# Fitting a nanobody to a colicin E3-like ribonuclease domain

A patch that mixes exposed hydrophobic groups with charges poses two chemical problems at once: a binder must cover the greasy side chains while leaving the charged ones water or a polar partner. The target here, a colicin E3-like ribonuclease domain-containing protein from Actinomycetota, presents such a patch. Its strands carry aromatic and aliphatic residues, while neighbouring loops carry arginines, an aspartate and a tryptophan.

Target sequence: MPYQSIPENCFIRRLERYFYRGRHIWISNDRRFRYTWDSLHGEVEAYTRRGWHVGVLDCNGRQIGGAVKGRRIDV

Starting nanobody: QVQLQESGGGLVEAGGSLRLSCLGSGLYFDLIAMGWFRQAPGKEREFVASISFIGGSTNYADSVKGRFTISRDNAKNTVYLQMSSLKPEDTAVYYCAGKDHRDNAVWGQGTQVTVSS

Folding the sequences together gives this model.
């Protein structure tokens, strides 16, 4: 199954990134949010700085999906 | 624990401009979105504009599209509403509101905008 790489024009490529607990995590410029790349769907998953899922974004930063209740990552 | 304080209201002539500010304090960083609402005398409070903090997307009521712009300055914990081409029907108390990831809302005390003809 082909996985999608992060497009060159994706906004997260311009953000600070770190690696933690087996995943790459990007930090929003205001440092309030954390992002991960969903290579299966070519989407950006957004989390609070405490790791609670808050939505799905496209590569232009437009929200295209809502929070999945209870979904978390380690940050 | 989030407190919001609006400012920048006042009296302005029709066709004029005004910039409202909403300063956040406390657990401001727990908010995922903020917006502006307004209430004219004898009317229900109505949505004006919102900005999502998770991606910066904005939404506007049809009555203000093209005339009002919502923006933010995270360094100052402030959200703005730039109002232009003001009309007498824009006269209202303008309220700032914020929402956290658990859908809890917080409201400011409001600032009066009066547009004279």
């Amino acid at each position: 199954m082909p996985y999608q790489s992060i497009p060159e024009n994706c906004f997260i490529r311009r953000l600070e990134r770190y690696f933690y607990r087996g995943r790459h995590i990007w930090i929003s410029n205001d440092r309030r949010f954390r992002y991960t790349w969903d290579s299966l769907h070519g989407e950006v998953e957004a989390y609070t700085r405490r790791g609670w899922h808050v939505g799905v974004l496209d590569c232009n930063g437009r929200q295209i999906g809502g929070a999945v209740k209870g979904r978390r990552i380690d940050v | 624990q989030v407190q919001l304080q609006e400012s920048g209201g006042g009296l302005v002539e029709a066709g004029g401009s005004l910039r409202l500010s909403c300063l956040g304090s406390g657990l401001y960083f727990d908010l995922i979105a903020m917006g502006w609402f307004r209430q004219a005398p004898g009317k229900e409070r109505e949505f004006v504009a919102s900005i999502s903090f998770i991606g910066g997307s904005t939404n506007y009521a049809d009555s203000v599209k093209g005339r009002f712009t919502i923006s933010r300055d995270n360094a100052k914990n402030t959200v703005y509403l730039q109002m232009s081409s003001l009309k007498p029907e824009d006269t209202a108390v303008y309220y700032c509101a914020g929402k956290d990831h658990r859908d809890n809302a917080v409201w400011g005390q409001g600032t009066q905008v009066t547009v004279s003809s």

All structures and outcomes here come from computation, and none has been measured by experiment. Residues are numbered sequentially along each chain, without an antibody numbering scheme. Every change is made in the binder, on the best design so far, and is compared with that design.

## CDR1 beside the target's Arg32 and Phe33

The first trial changes leucine 31 to lysine, and it ranks worse. The binder's Leu31 donates or accepts a backbone hydrogen bond with the target's Arg32, whereas the lysine variant has no reliable predicted pose. A positive charge may be unwelcome so near an arginine.

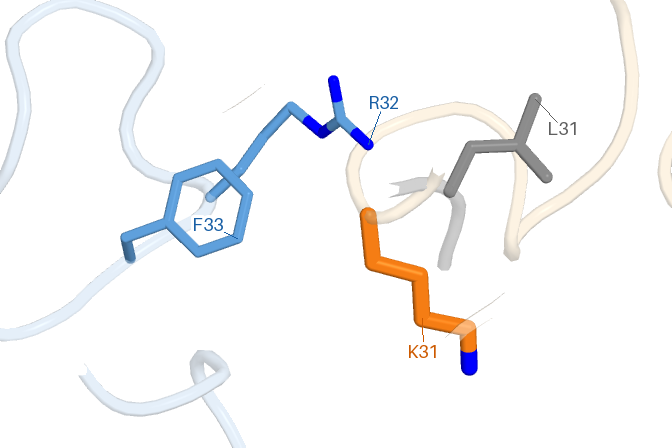
Leucine 31 to lysine, overlaid on the earlier pose by the target's Arg32 and Phe33, with the old side chain gray, the new one orange and target residues blue. Throughout, dashed lines are the polar contacts of just the one model drawn; the text counts only contacts that most of the models share.

Changing isoleucine 32 to glutamate also ranks worse. The isoleucine rests against the target's Phe33 and Val54, and with glutamate the complex cannot be modelled with confidence. These strand residues offer a carboxylate nothing to replace the water it would give up, which probably explains the result.

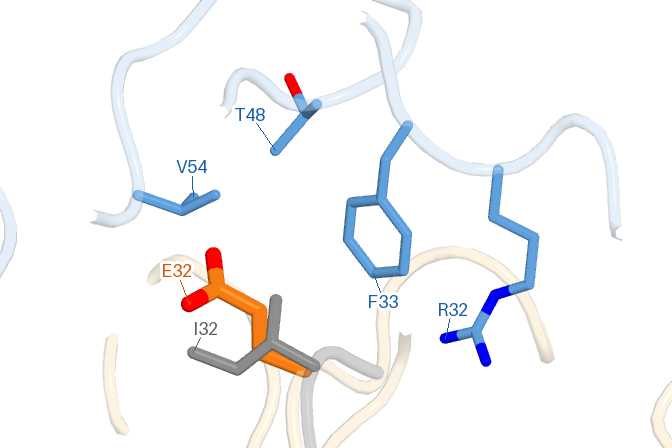
Isoleucine 32 to glutamate, overlaid on the earlier pose with the target's Arg32, Phe33, Thr48 and Val54.

With leucine 31 changed to aspartate, the design ranks worse. An acid might seem a natural partner for the target's Arg32, but the pose that held the backbone hydrogen bond gives way to an uncertain one. Since both signs of charge fare poorly, repulsion alone cannot explain this position.

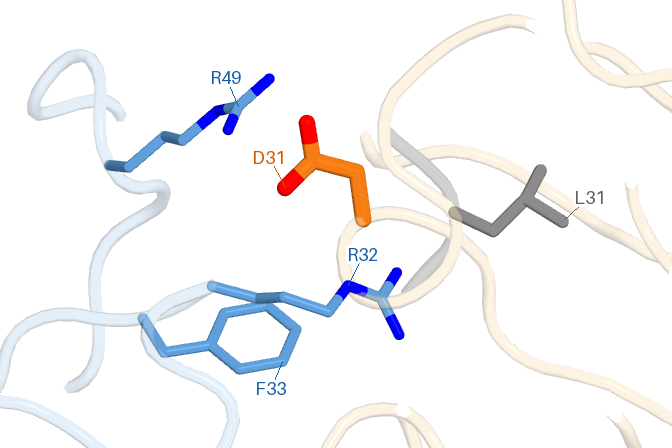
Leucine 31 to aspartate, overlaid on the earlier pose with the target's Arg32, Phe33 and Arg49.

Phenylalanine 29 to proline ranks better and is carried forward. The phenylalanine lies against the target's Arg32 and Arg49, while proline touches only Arg49. The backbone hydrogen bonds from binder residues 28, 29 and 31 to Arg32 disappear, but so does a close approach between that arginine and the binder's Arg72. Relief of this repulsion may help, though the contacts give no clear explanation.

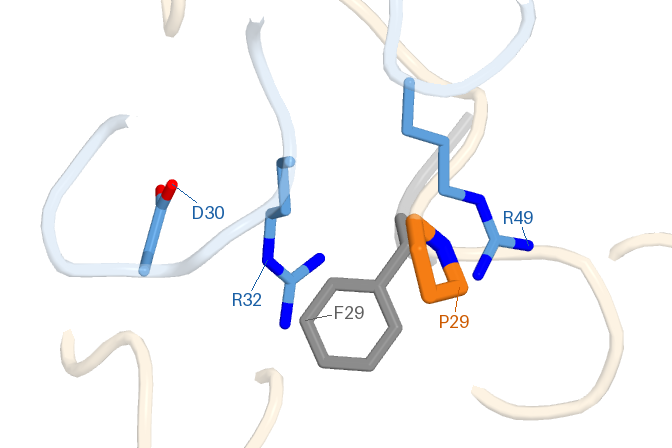
Phenylalanine 29 to proline, with the target's Asp30, Arg32 and Arg49.

The next trial takes proline 29 to tyrosine, which ranks better again and becomes the best design so far. The ring lies against both Arg32 and Arg49 of the target, where proline reaches only the latter. The binder's Tyr28 and Leu31 regain their backbone bonds to Arg32, and Tyr28 adds a further hydrogen bond to it. Aromatic faces suit the flat, charged ends of arginines, and this one may also steady the loop.

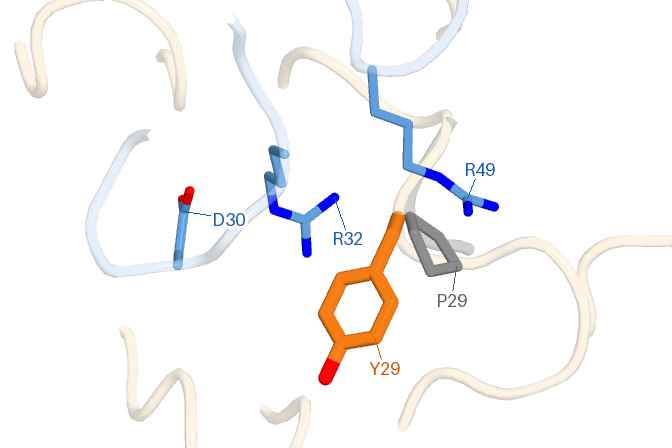
Proline 29 to tyrosine, with the target's Asp30, Arg32 and Arg49.

## CDR3 against the target's Thr48 and Trp52

Histidine 101 to tyrosine ranks worse. Both rings contact the target's Thr48 and Trp52, and tyrosine even adds a hydrogen bond to Trp52. The contacts do not account for the drop, although the smaller histidine may simply fit more comfortably.

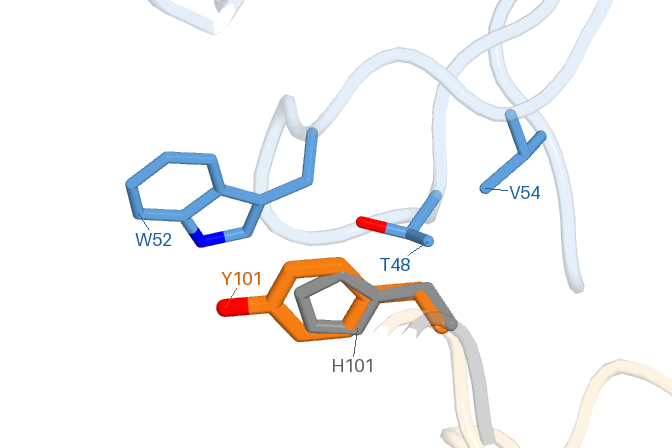
Histidine 101 to tyrosine, with the target's Thr48, Trp52 and Val54.

When histidine 101 becomes glutamate, the design ranks far worse. Glutamate keeps the contact with the target's Thr48 but loses Trp52. The binder's Ser52 and Ile54 gain contacts with the target's Gln63, Tyr35 and Leu57, while its Tyr28 loses the hydrogen bonds to Arg32 and its Asp30 loses a salt bridge to Arg49. This suggests that the binder tilts toward CDR2 at the expense of CDR1.

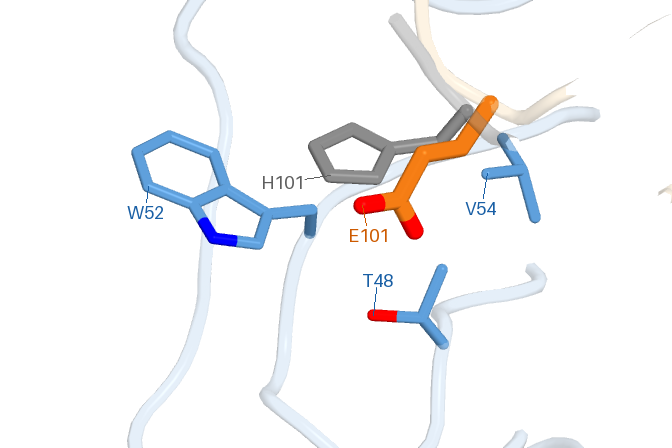
Histidine 101 to glutamate, with the target's Thr48, Trp52 and Val54.

## CDR2 on the target's strands

Isoleucine 54 to leucine ranks better, and the change is kept. In the preceding design, isoleucine touches the target's Phe33 and Val54. Leucine retains these and extends to Ala46, Leu57 and Gln63. The two side chains are isomers, but leucine branches farther from the backbone, which apparently lets it cover more of this largely hydrophobic surface.

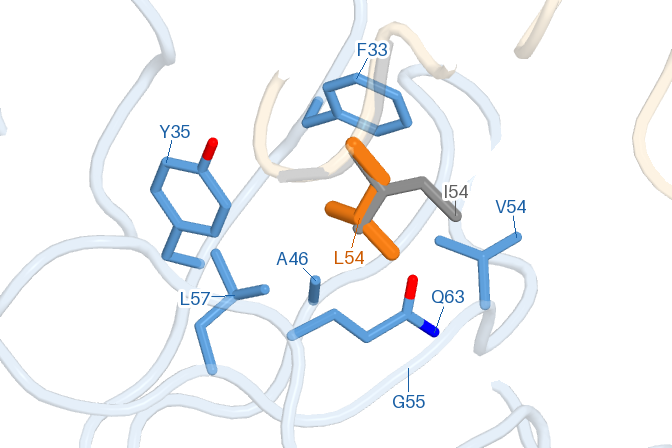
Isoleucine 54 to leucine, with the target's Phe33, Tyr35, Ala46, Val54, Leu57 and Gln63.

Next door, phenylalanine 53 to aspartate ranks far worse. The phenylalanine sits against the target's Arg32 and Phe33, and without it no dependable pose emerges. Aspartate could in principle pair with the arginine, but it cannot supply a broad nonpolar face.

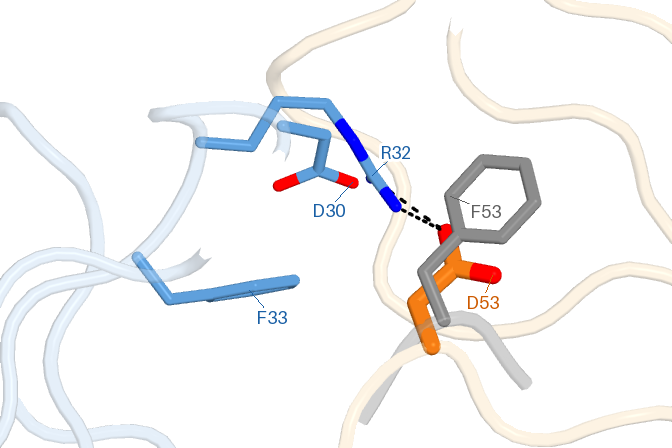
Phenylalanine 53 to aspartate, with the target's Asp30, Arg32 and Phe33.

Phenylalanine 53 to leucine likewise ranks far worse. The ring's contacts with the target's Arg32 and Phe33 again give way to an uncertain model. Hydrophobicity alone seems insufficient, so the flat shape of the ring probably matters.

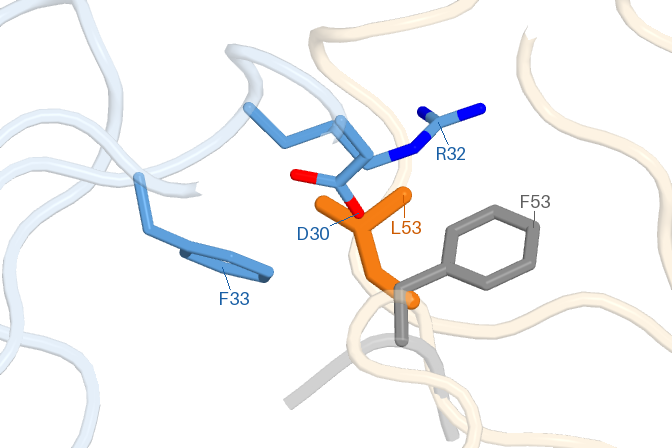
Phenylalanine 53 to leucine, overlaid on the earlier pose with the target's Asp30, Arg32 and Phe33.

## CDR1 and CDR2 among the target's loops

Enlarging tyrosine 29 to tryptophan gives a design that ranks far worse. Tryptophan still lies against the target's Arg32 and Arg49 and adds a backbone bond to Arg32, while the binder's Asn74 gains a hydrogen bond to the target's Asp30. However, the binder's Ile32 parts from Phe33 and its His101 from Thr48. The larger ring may keep its own partners while prying other parts of the interface open.

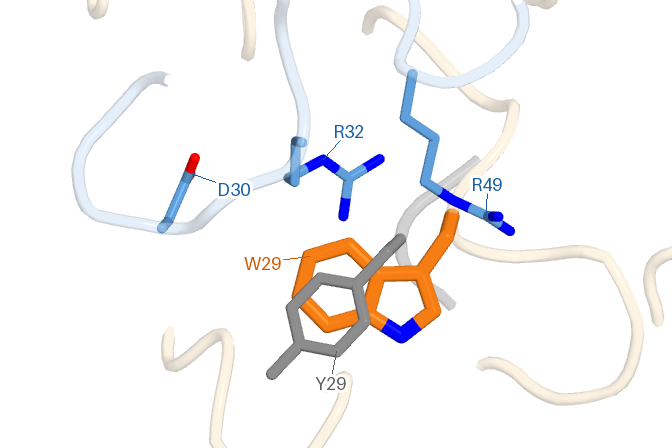
Tyrosine 29 to tryptophan, with the target's Asp30, Arg32 and Arg49.

Glycine 55 to tyrosine ranks about the same and is not kept. Glycine only grazes the target's Gly61, whereas tyrosine lies against Leu57 and Gln63 and hydrogen-bonds to Gln63 and the backbone of Gly65. The binder's Asp30 also settles against Arg50, but its Leu54 loses Gln63. The new contacts may only just repay the cost of accommodating a large ring.

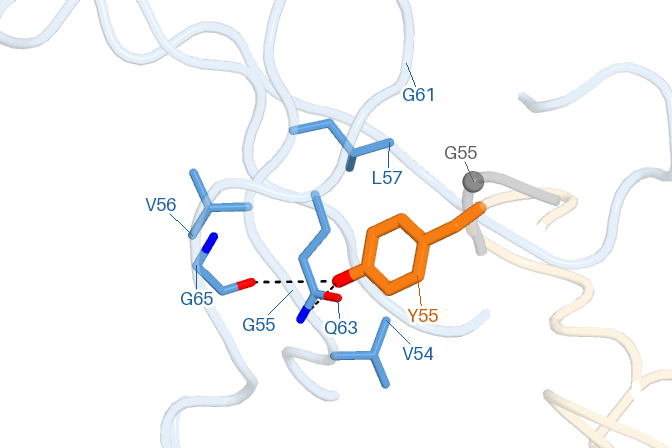
Glycine 55 to tyrosine, with the target's Leu57, Gly61, Gln63 and Gly65.

The trial of leucine 31 to methionine ranks worse. The backbone hydrogen bond to the target's Arg32 survives, so the contacts leave the result unexplained. Perhaps branched leucine supports the shape of CDR1 better than flexible methionine does.

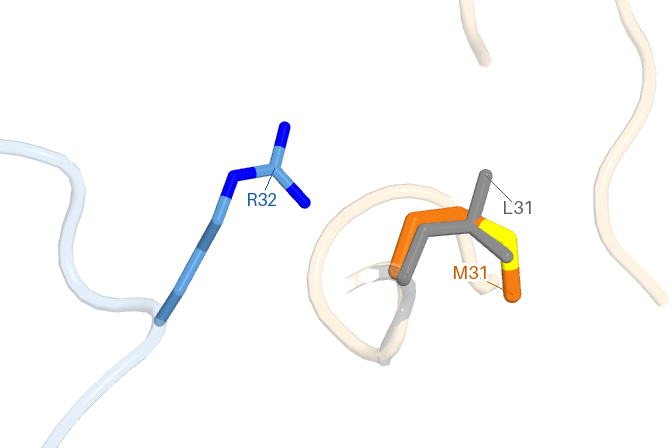
Leucine 31 to methionine, with the target's Arg32.

Changing the binder's aspartate 30 to tyrosine ranks far worse. Aspartate forms salt bridges with the target's Arg49 and Arg50, while tyrosine merely brushes Arg32. The binder's Tyr28 loses a hydrogen bond and its packing with Arg32, and His101 shifts from Trp52 to Val54, although Leu54 gains a backbone bond to Tyr35. The acid probably anchors CDR1 to the arginine pair.

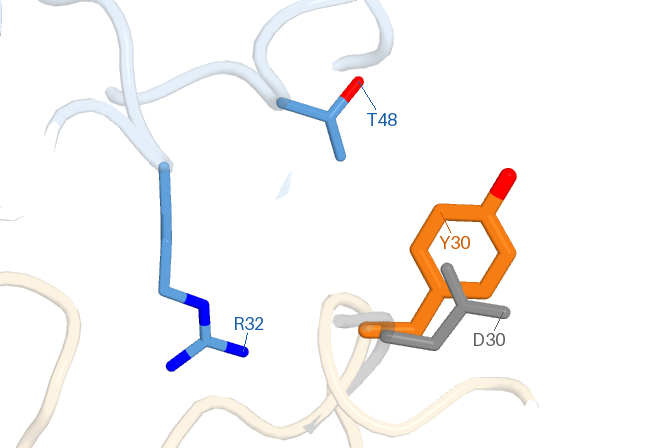
Aspartate 30 to tyrosine, with the old binder overlaid on the new pose by the target's Arg32 and Thr48.

Phenylalanine 53 to tyrosine ranks far worse too. Only a hydroxyl is added, yet the pose that sets the ring against the target's Arg32 and Phe33 is no longer predicted with confidence. There may be neither room nor a polar partner at the ring's tip.

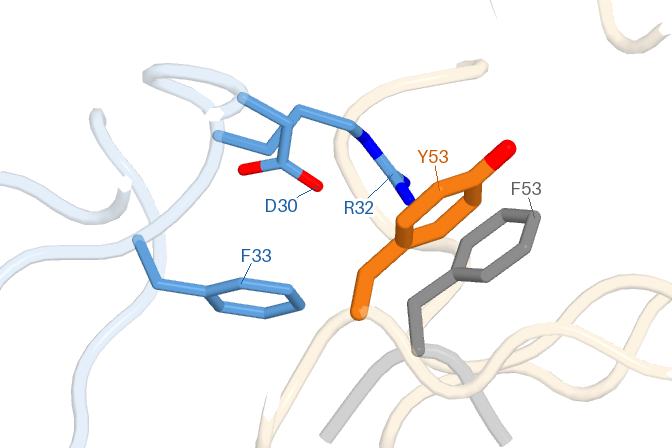
Phenylalanine 53 to tyrosine, with the target's Asp30, Arg32 and Phe33.

With leucine 31 changed to glutamate, the design ranks far worse. Leucine's backbone bond to the target's Arg32 is replaced by no trustworthy arrangement, as with lysine and aspartate. Nearby arginines do not guarantee that an acid will help.

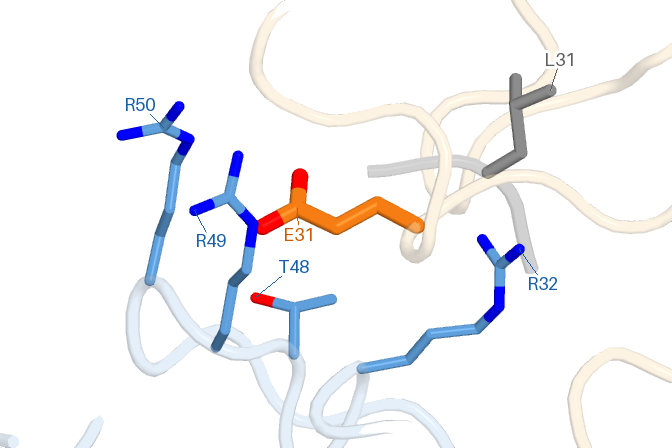
Leucine 31 to glutamate, overlaid on the earlier pose with the target's Arg32, Thr48, Arg49 and Arg50.

Glycine 55 to serine ranks better and becomes the best design so far. Serine lightly touches the target's Gln63 as well as Gly61, which glycine already grazes. The binder's Asp30 settles against Arg50, while Leu54 loses Gln63 and Tyr28 keeps only its backbone bond to Arg32. These contacts do not clearly explain the gain. Serine may restrain the loop without the bulk of tyrosine.

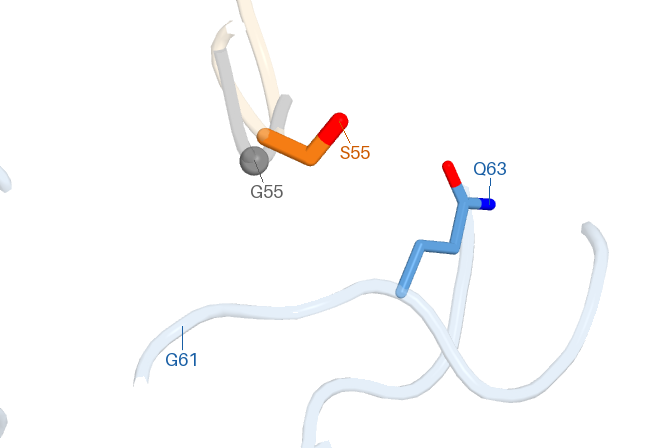
Glycine 55 to serine, with the target's Gly61 and Gln63.

Leucine 31 to proline ranks far worse. Proline loses the backbone bond to the target's Arg32 and makes only glancing contact with it and Phe33. The binder's Tyr28 also loses its backbone bond, and Tyr29 leaves Arg32 and Arg49, although Asn77 gains a hydrogen bond to Arg32. Proline's constrained backbone probably distorts CDR1 here.

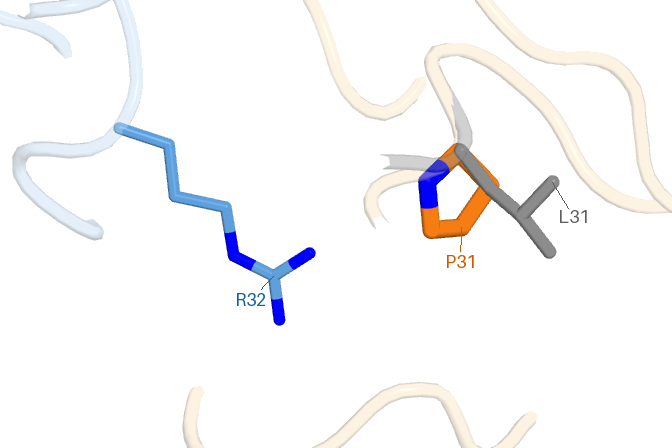
Leucine 31 to proline, with the old binder overlaid on the new pose by the target's Arg32.

Changing phenylalanine 53 to tryptophan ranks far worse. Tryptophan keeps the contacts with the target's Arg32 and Phe33, the binder's Tyr28 regains packing with Arg32, and its Arg72 moves away from that like charge. None of this explains the drop, but the series at position 53 suggests a space closely matched to phenylalanine.

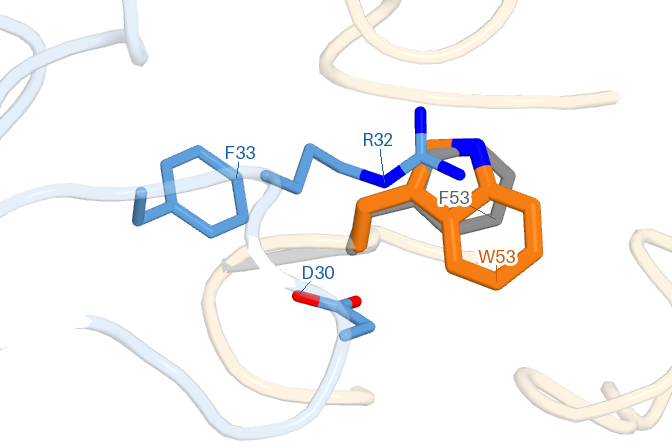
Phenylalanine 53 to tryptophan, with the target's Asp30, Arg32 and Phe33.

## The whole interface

The best design overall carries phenylalanine 29 to tyrosine, isoleucine 54 to leucine and glycine 55 to serine. It ranks far better than the starting nanobody, and its interface is predicted with confidence.

Final sequence: QVQLQESGGGLVEAGGSLRLSCLGSGLYYDLIAMGWFRQAPGKEREFVASISFLSGSTNYADSVKGRFTISRDNAKNTVYLQMSSLKPEDTAVYYCAGKDHRDNAVWGQGTQVTVSS

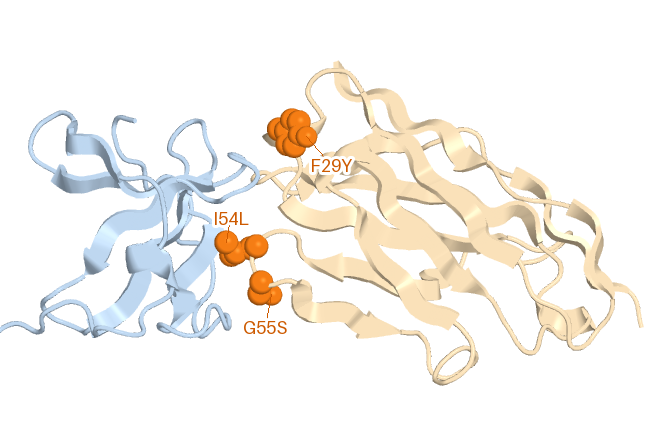
The final complex, with the target pale blue, the binder pale orange and the side chains that differ from the start as orange spheres.

On the target's strands, the predictions favor closely fitted nonpolar side chains: binder Ile32 against Phe33 and Val54, and binder Leu54 spanning those residues, Ala46 and Leu57. Position 53, against the target's Arg32 and Phe33, calls for phenylalanine, since every replacement tried ranks far worse. Position 55 does best with a small serine.

At the target's arginines, the predictions favor a tyrosine at binder position 29 against Arg32 and Arg49, an aspartate at 30 bridging Arg49 and Arg50, and a leucine at 31, whose backbone joins that of Tyr28 in bonding to Arg32. In CDR3, histidine at 101 is preferred against the target's Thr48 and Trp52. The framework's Arg72 and Asn74 meet the target's Asp30, though neither is varied here.

The predictions argue against charge at binder positions 31, 32 and 53, glutamate at 101, proline at 31, tryptophan at 29 or 53, and giving up the acid at 30. They also caution against judging a change by its new hydrogen bonds, because a side chain can gain partners while the design as a whole ranks worse.